The target is the ISXO2-like transposase domain-containing protein from Prevotella amnii.

Target sequence: MIYYYYQNPNSITHKDIIDNKLIKSRFIYSINTYANAVKRVEGHIKYEAWALWKLYRCMFSVRYYAKGTKFENLVEIIIKQVHNKYWKKVKKNNNLSLTQKSFMYFFMSFPQFYKILLFIH

Starting nanobody, numbered sequentially along the chain: EVKLVESGGGLVQPGGSLRLSCAASGSVSSFLFIGWYRQTPGKQRDLVADILSSGDTDYGDSVKGRFTISRDNTKNTVYLQMNSLKPEDTAVYYCYGLLNIERIYWGQGTQVTVSS

The structures and binding effects described here all came from prediction, not measurement.

The first trial changed the binder's Glu102 to Asn in CDR3. The starting design had no reliable placement on the target, so the glutamate had no assignable partners. Versus that design, the variant was predicted to be the weaker binder. It had no settled pose either, leaving the loss unexplained, and the starting sequence remained the working design.

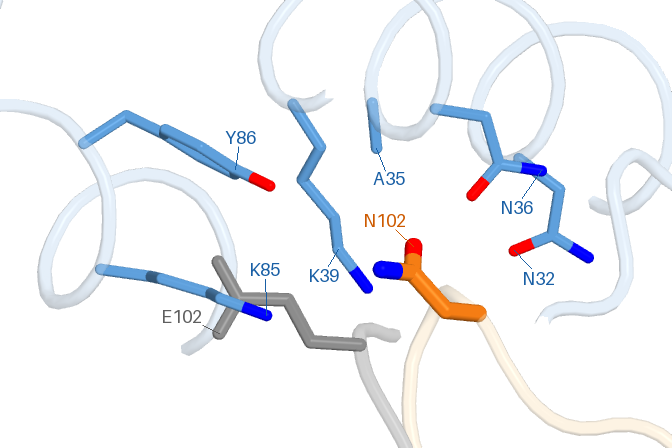
Glu102 to Asn, with the old side chain gray, the new one orange, and target residues including Lys39, Lys85 and Tyr86 blue. Here and below, any dashes link polar atoms that lie close in one sampled model; the text counts only contacts that most of the models share.

The second trial combined Glu102 to Gln with Ile104 to Asn, both in CDR3. The model estimated that the pair diminished binding. Neutral amides had replaced a charge and a hydrophobic side chain, but without a credible complex neither could be blamed.

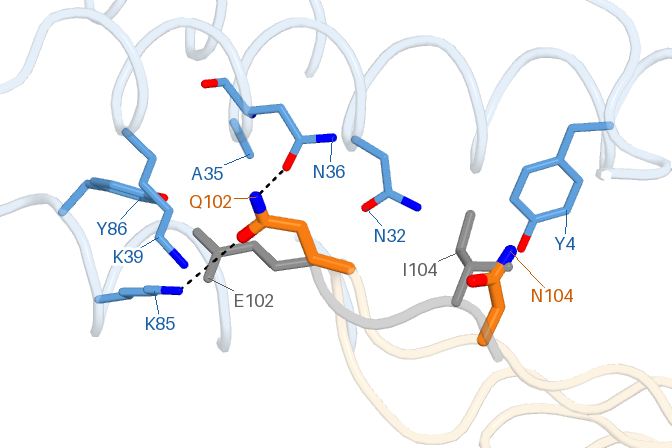
Glu102 to Gln and Ile104 to Asn, with target residues including Asn32, Lys39 and Lys85.

Next came Asp58 to Tyr in CDR2, exchanging a small acid with no known partners for an aromatic ring. This yielded a binder expected to grip the target less firmly than the working design. No dependable contacts emerged to say why.

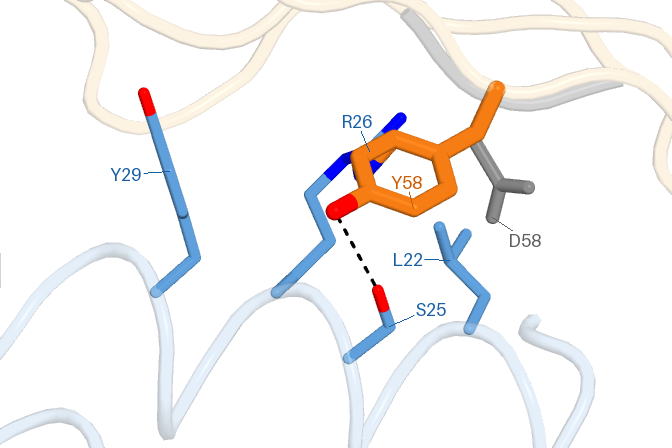
Asp58 to Tyr, with the old binder laid onto the new pose beside target Leu22, Ser25, Arg26 and Tyr29.

The fourth trial paired Phe33 to Val in CDR1 with Asp58 to Arg in CDR2. The binder carrying both underperformed the working design in predicted binding. Its placement stayed uncertain, and the lost ring could not be separated from the reversed charge.

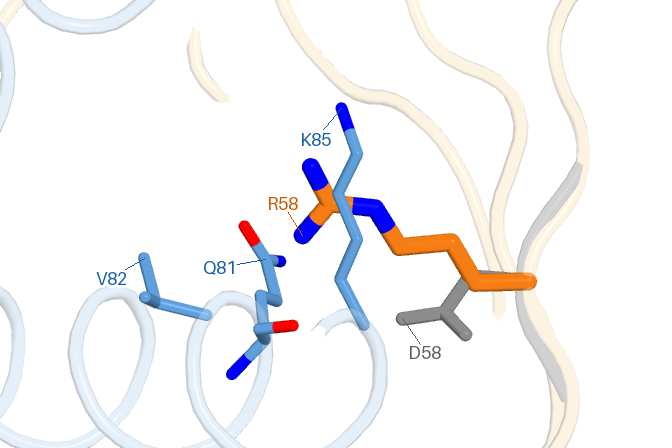
Asp58 to Arg, with the old binder laid onto the new pose beside target Gln81, Val82 and Lys85.

The fifth trial changed Phe33 to Lys, along with Asn100 to Phe and Ile104 to Val in CDR3. The upshot was worse computed binding. Again there was no trustworthy interface to interpret.

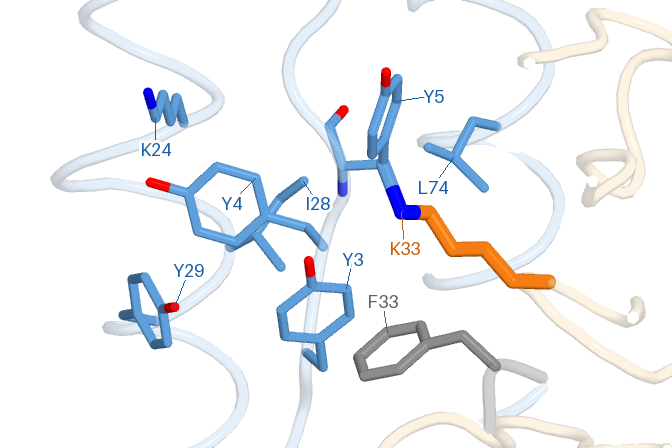
Phe33 to Lys, with target residues including Lys24, Ile28, Tyr29 and Leu74.

The sixth trial replaced three binder leucines: Leu52 to Lys in CDR2, and Leu98 to Phe and Leu99 to Lys in CDR3. The predicted verdict was an impaired binder. Extra positive charge may have suited this lysine-rich target poorly, though no firm pose supported that guess.

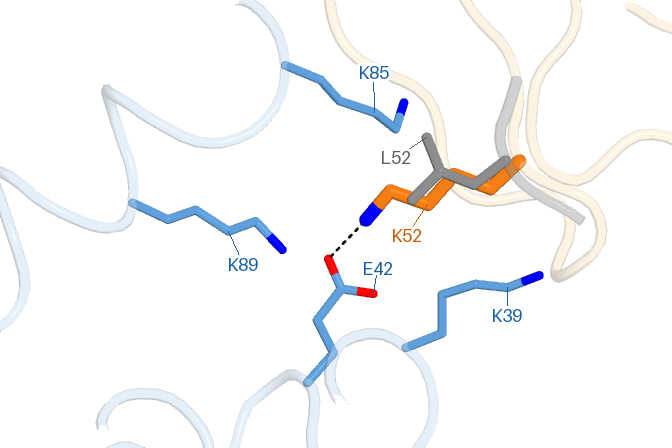
Leu52 to Lys, with the old binder laid onto the new pose beside target Lys39, Glu42, Lys85 and Lys89.

The seventh trial, still on the starting sequence, made Phe33 to Met in CDR1 and Ser53 to Gly in CDR2. Versus the working design, this variant was predicted to be the stronger binder, and both mutations were carried forward. A well-defined complex now appeared, with Met33 resting against target Lys24 and Gly53 making no consistent contact. The flexible methionine may have fitted along the lysine's hydrocarbon stem, but this trial could not divide the credit.

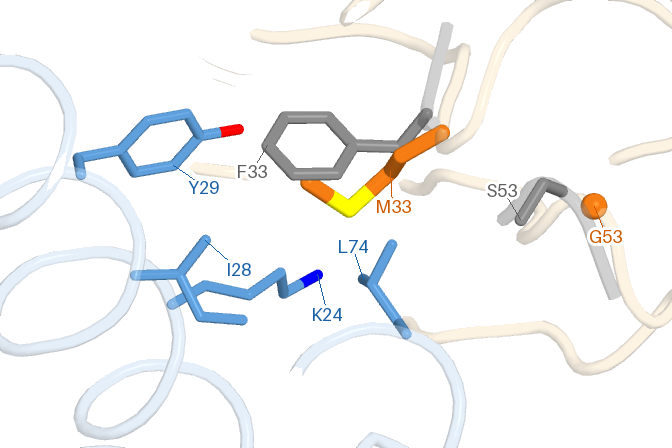
Phe33 to Met and Ser53 to Gly, with target Lys24, Ile28, Tyr29 and Leu74.

The eighth trial made Met33 to Phe and Leu52 to Tyr. The methionine had touched target Lys24, and the leucine had lain against target Lys70 and Phe71. The model estimated that the pair sharply diminished binding. The defined pose vanished, perhaps because one or both rings crowded the interface.

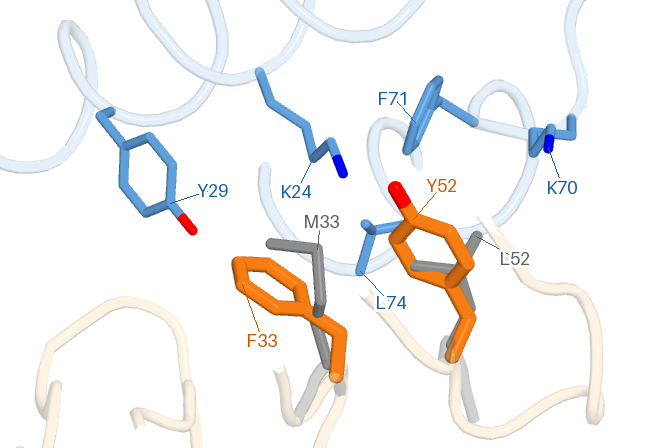
Met33 to Phe and Leu52 to Tyr, laid onto the earlier pose beside target residues including Lys24, Lys70 and Phe71.

The ninth trial made Met33 to Phe alone, at the same contact with target Lys24. It yielded a binder expected to hold the target far less firmly than the working design. The pose was lost again, so Gly53 was insufficient by itself and Met33 mattered in this background, possibly because it could adapt where a rigid ring could not.

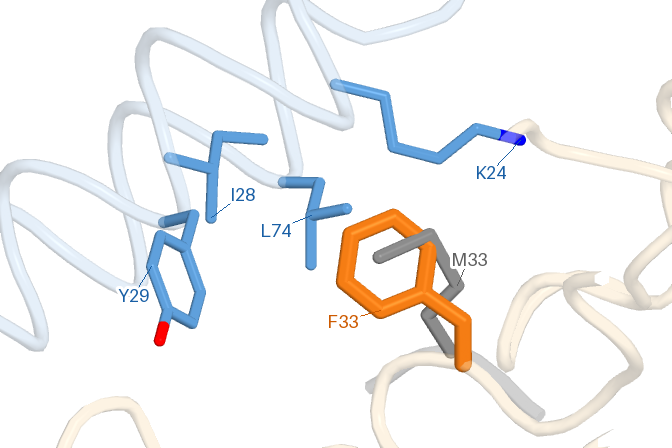
Met33 to Phe, with target Lys24, Ile28, Tyr29 and Leu74.

The tenth trial combined Leu52 to Trp, Asp58 to Gln and Glu102 to Gln. Leu52 had contacted target Lys70 and Phe71, while Asp58 had a hydrogen bond to target Asn20 and a salt bridge to Lys24. Glu102 had sat against target Ala35, paired with Lys39 and Lys85, and hydrogen-bonded to Tyr86. This variant fell far short of the working design in modelled binding and could no longer be placed reliably. Glutamine cannot form salt bridges, so losing the acids was a plausible cause, though the bulky tryptophan may have contributed.

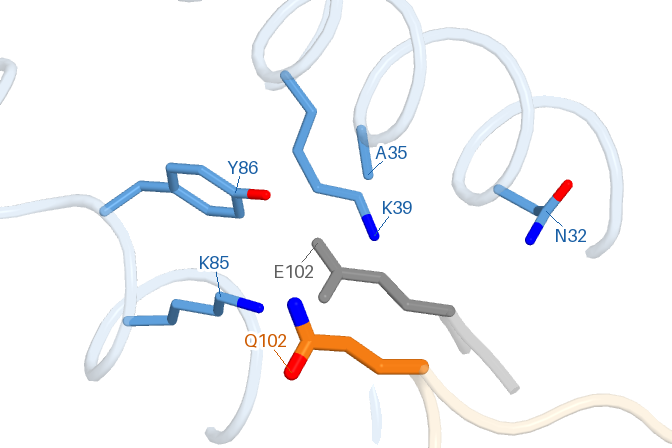
Glu102 to Gln, laid onto the earlier pose beside target residues including Lys39, Lys85 and Tyr86.

The eleventh trial made Leu32 to Phe in CDR1 and Tyr96 to Leu in CDR3. The leucine had nestled against target Leu74 and Ile77, whereas the tyrosine only grazed target Tyr29. What came out was much worse predicted binding, with no convincing pose. Either the phenylalanine fitted poorly or Tyr96 mattered more than its light contact suggested.

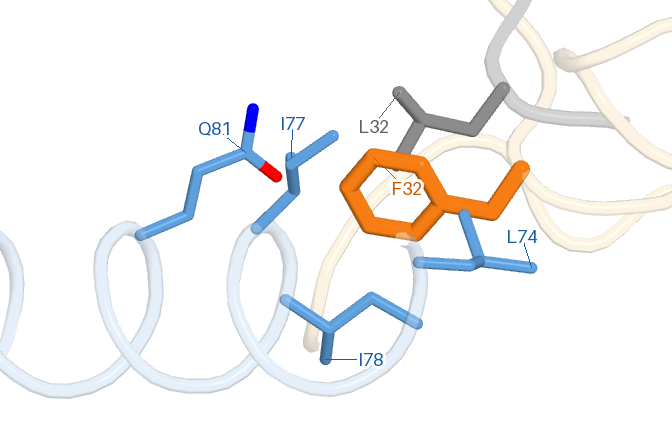
Leu32 to Phe, with target Leu74, Ile77, Ile78 and Gln81.

The twelfth trial altered the same contacts with Leu32 to Gly and Tyr96 to Ser. The computed verdict was a severely impaired binder, again without a settled position. Glycine offered no side chain to the target's hydrophobic patch. Both this trial and the previous one also removed Tyr96, which might support the base of CDR3, but neither isolated it.

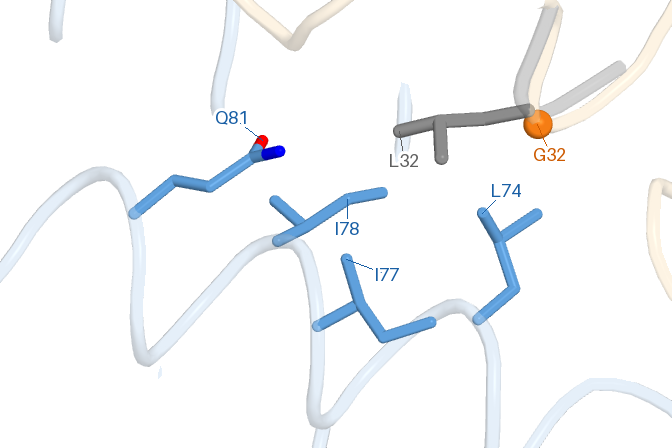
Leu32 to Gly, with target Leu74, Ile77, Ile78 and Gln81.

The thirteenth trial changed Leu98 to Trp in CDR3, where the leucine had only brushed target Ile78. Versus the working design, the variant was predicted to be much the stronger binder, and Trp98 was kept. The indole packed against target Ile28, Tyr29, Asn32 and Ile78, probably filling space between helices that leucine had left open. Elsewhere, binder Met33 and Leu52 gained contact with target Leu74, and binder Asp58 with target Phe71, while binder Ile101 lost its packing against target Ile28, Ile31 and Asn32.

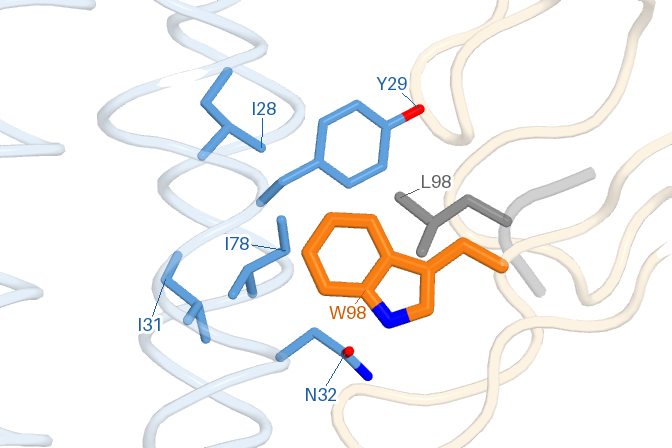
Leu98 to Trp, with target Ile28, Tyr29, Ile31, Asn32 and Ile78.

The fourteenth trial made Met33 to Leu, Ser54 to Ala and Glu102 to Leu, one in each CDR. Met33 had been touching target Lys24, Tyr29 and Leu74, and Ser54 target Asn73. Glu102 had made backbone hydrogen bonds with target Asn32 and Asn36, alongside its contacts with Ala35, Lys85 and Tyr86. The model estimated that these mutations greatly diminished binding, and no clear pose survived. Leucine at 102 could keep neither the salt bridge nor a side-chain hydrogen bond, making it a reasonable but unproven suspect.

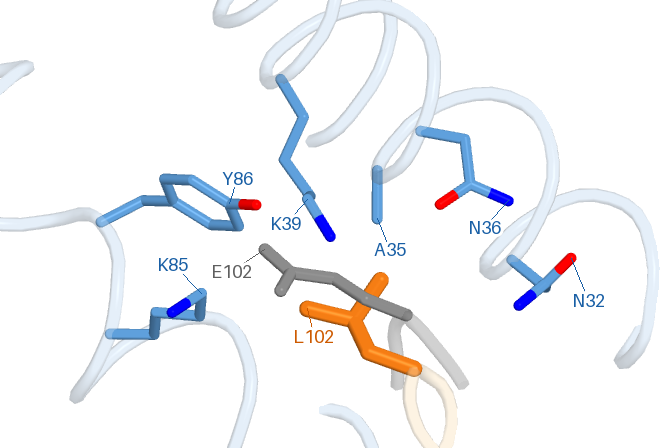
Glu102 to Leu, with target residues including Asn32, Asn36, Lys85 and Tyr86.

The fifteenth trial brought together Leu32 to Tyr, Gly53 to Leu and, in CDR3, Ile101 to Leu and Arg103 to Asp. Leu32 had by then rested on target Ile78, and Gly53 had scarcely reached target Leu74 and Ile77. Ile101 had contacted target Ala35, Val82 and Tyr86, with a backbone hydrogen bond to Asn32, while Arg103 sat near the like charge of target Lys39. The combination yielded a binder expected to grip more firmly, and it became the working design.

Tyr32 lay against target Leu74, Ile78 and Gln81, hydrogen-bonding to the glutamine, and Leu53 covered target Leu74 and Ile77. Leu101 kept the backbone bond and met target Val82 and Lys85, while Asp103 just skimmed target Asn32. Binder Leu52 gained packing against target Lys70, and binder Asp58 lost it with target Phe71. Fuller hydrophobic coverage, the new hydrogen bond and relief of charge repulsion could each have helped.

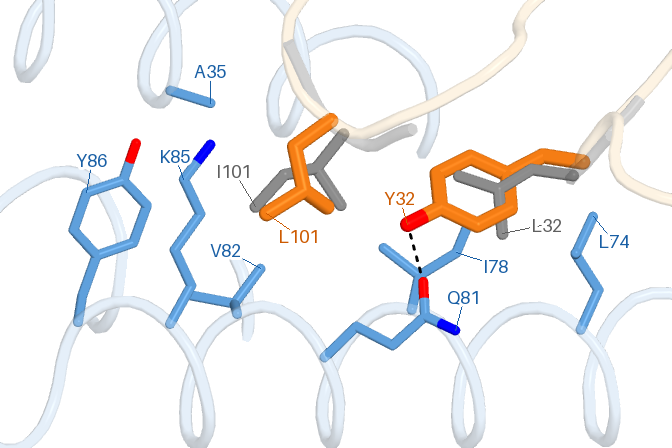
Ile101 to Leu and Leu32 to Tyr, with target residues including Leu74, Ile78, Gln81, Val82 and Lys85.

The sixteenth trial changed Asp50 to Tyr in CDR2, where the aspartate had formed a salt bridge with target Lys24. The binder carrying it badly underperformed the working design in predicted binding, and its placement became uncertain. This single mutation probably removed an important charge pair, forced a large ring into too little room, or both.

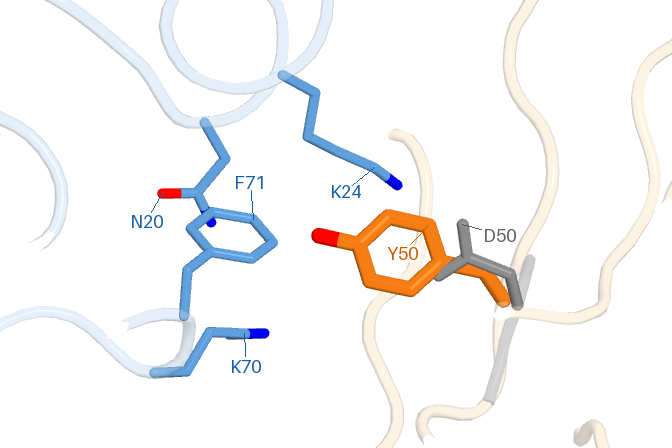
Asp50 to Tyr, laid onto the earlier pose beside target Asn20, Lys24, Lys70 and Phe71.

The seventeenth trial made Ser30 to Lys and Met33 to Phe in CDR1, with Leu52 to Met in CDR2. Ser30 had lacked a regular partner, Met33 had touched target Lys24, Tyr29 and Leu74, and Leu52 target Lys70, Phe71 and Leu74. The upshot was better predicted binding, and all three were kept.

Phe33 retained the methionine's partners and added target Phe71. Met52 contacted target Lys70 and Phe71 but not Leu74, Lys30 found no lasting partner, and binder Tyr96 settled against target Tyr29. Since Met33 to Phe had been so costly in the ninth trial, its effect apparently depended on its surroundings. The flexible Met52, or earlier changes such as Trp98, may have let the ring fit.

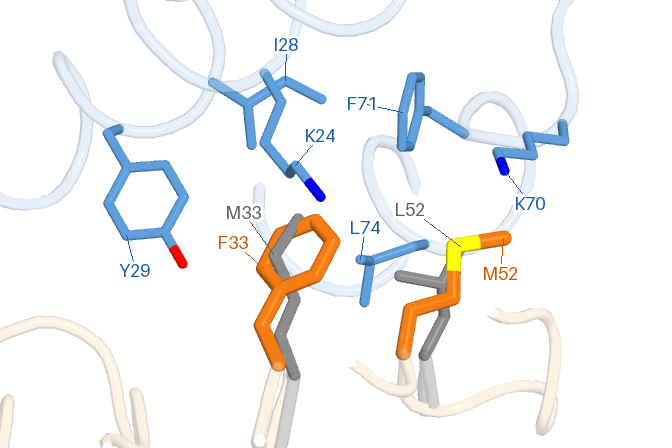
Met33 to Phe and Leu52 to Met, with target residues including Lys24, Tyr29, Lys70, Phe71 and Leu74.

That design was the best overall, with a confidently modelled interface and far better predicted binding than the start. Its net mutations were Ser30 to Lys, Leu32 to Tyr, Leu52 to Met, Ser53 to Leu, Leu98 to Trp, Ile101 to Leu and Arg103 to Asp.

Final sequence: EVKLVESGGGLVQPGGSLRLSCAASGSVSKFYFIGWYRQTPGKQRDLVADIMLSGDTDYGDSVKGRFTISRDNTKNTVYLQMNSLKPEDTAVYYCYGWLNLEDIYWGQGTQVTVSS

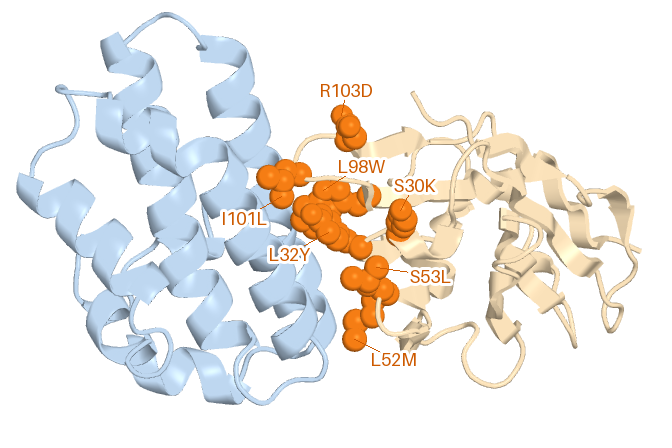
The whole final complex, with the target pale blue, the binder pale orange and side chains that differ from the start as orange spheres.

The predictions favored a binder that covered the hydrophobic faces of the target's helices and met the surrounding lysines with acids. The clearest gain came from a large aromatic at binder position 98, spanning target Ile28, Tyr29, Asn32 and Ile78. Around it, binder Tyr32, Phe33, Met52 and Leu53 supplied aromatic and aliphatic packing over target Phe71, Leu74, Ile77 and Ile78. Binder Tyr96 and Ile104 lay against target Tyr29, the tyrosine adding a hydrogen bond, and an aliphatic residue at binder position 101 covered target Val82.

Among the binder's acids, Asp50 paired with target Lys24, Asp58 with target Lys24 and Lys70, framework Asp61 with target Lys21, and Glu102 with target Lys85. Glu102 also hydrogen-bonded to target Tyr86, and backbone hydrogen bonds tied this stretch of CDR3 to target Asn32 and Asn36.

The predictions argued against giving up the acids at binder positions 50, 58 and 102, since every variant that did so fared worse. More tentatively, because those mutations came in groups, they disfavored removing Tyr96, placing lysine or a large aromatic at 52, and keeping a positive charge at 103 near target Lys39. Binder position 33 suited methionine or phenylalanine, but the ring was favored only in a design whose other interface residues had also changed.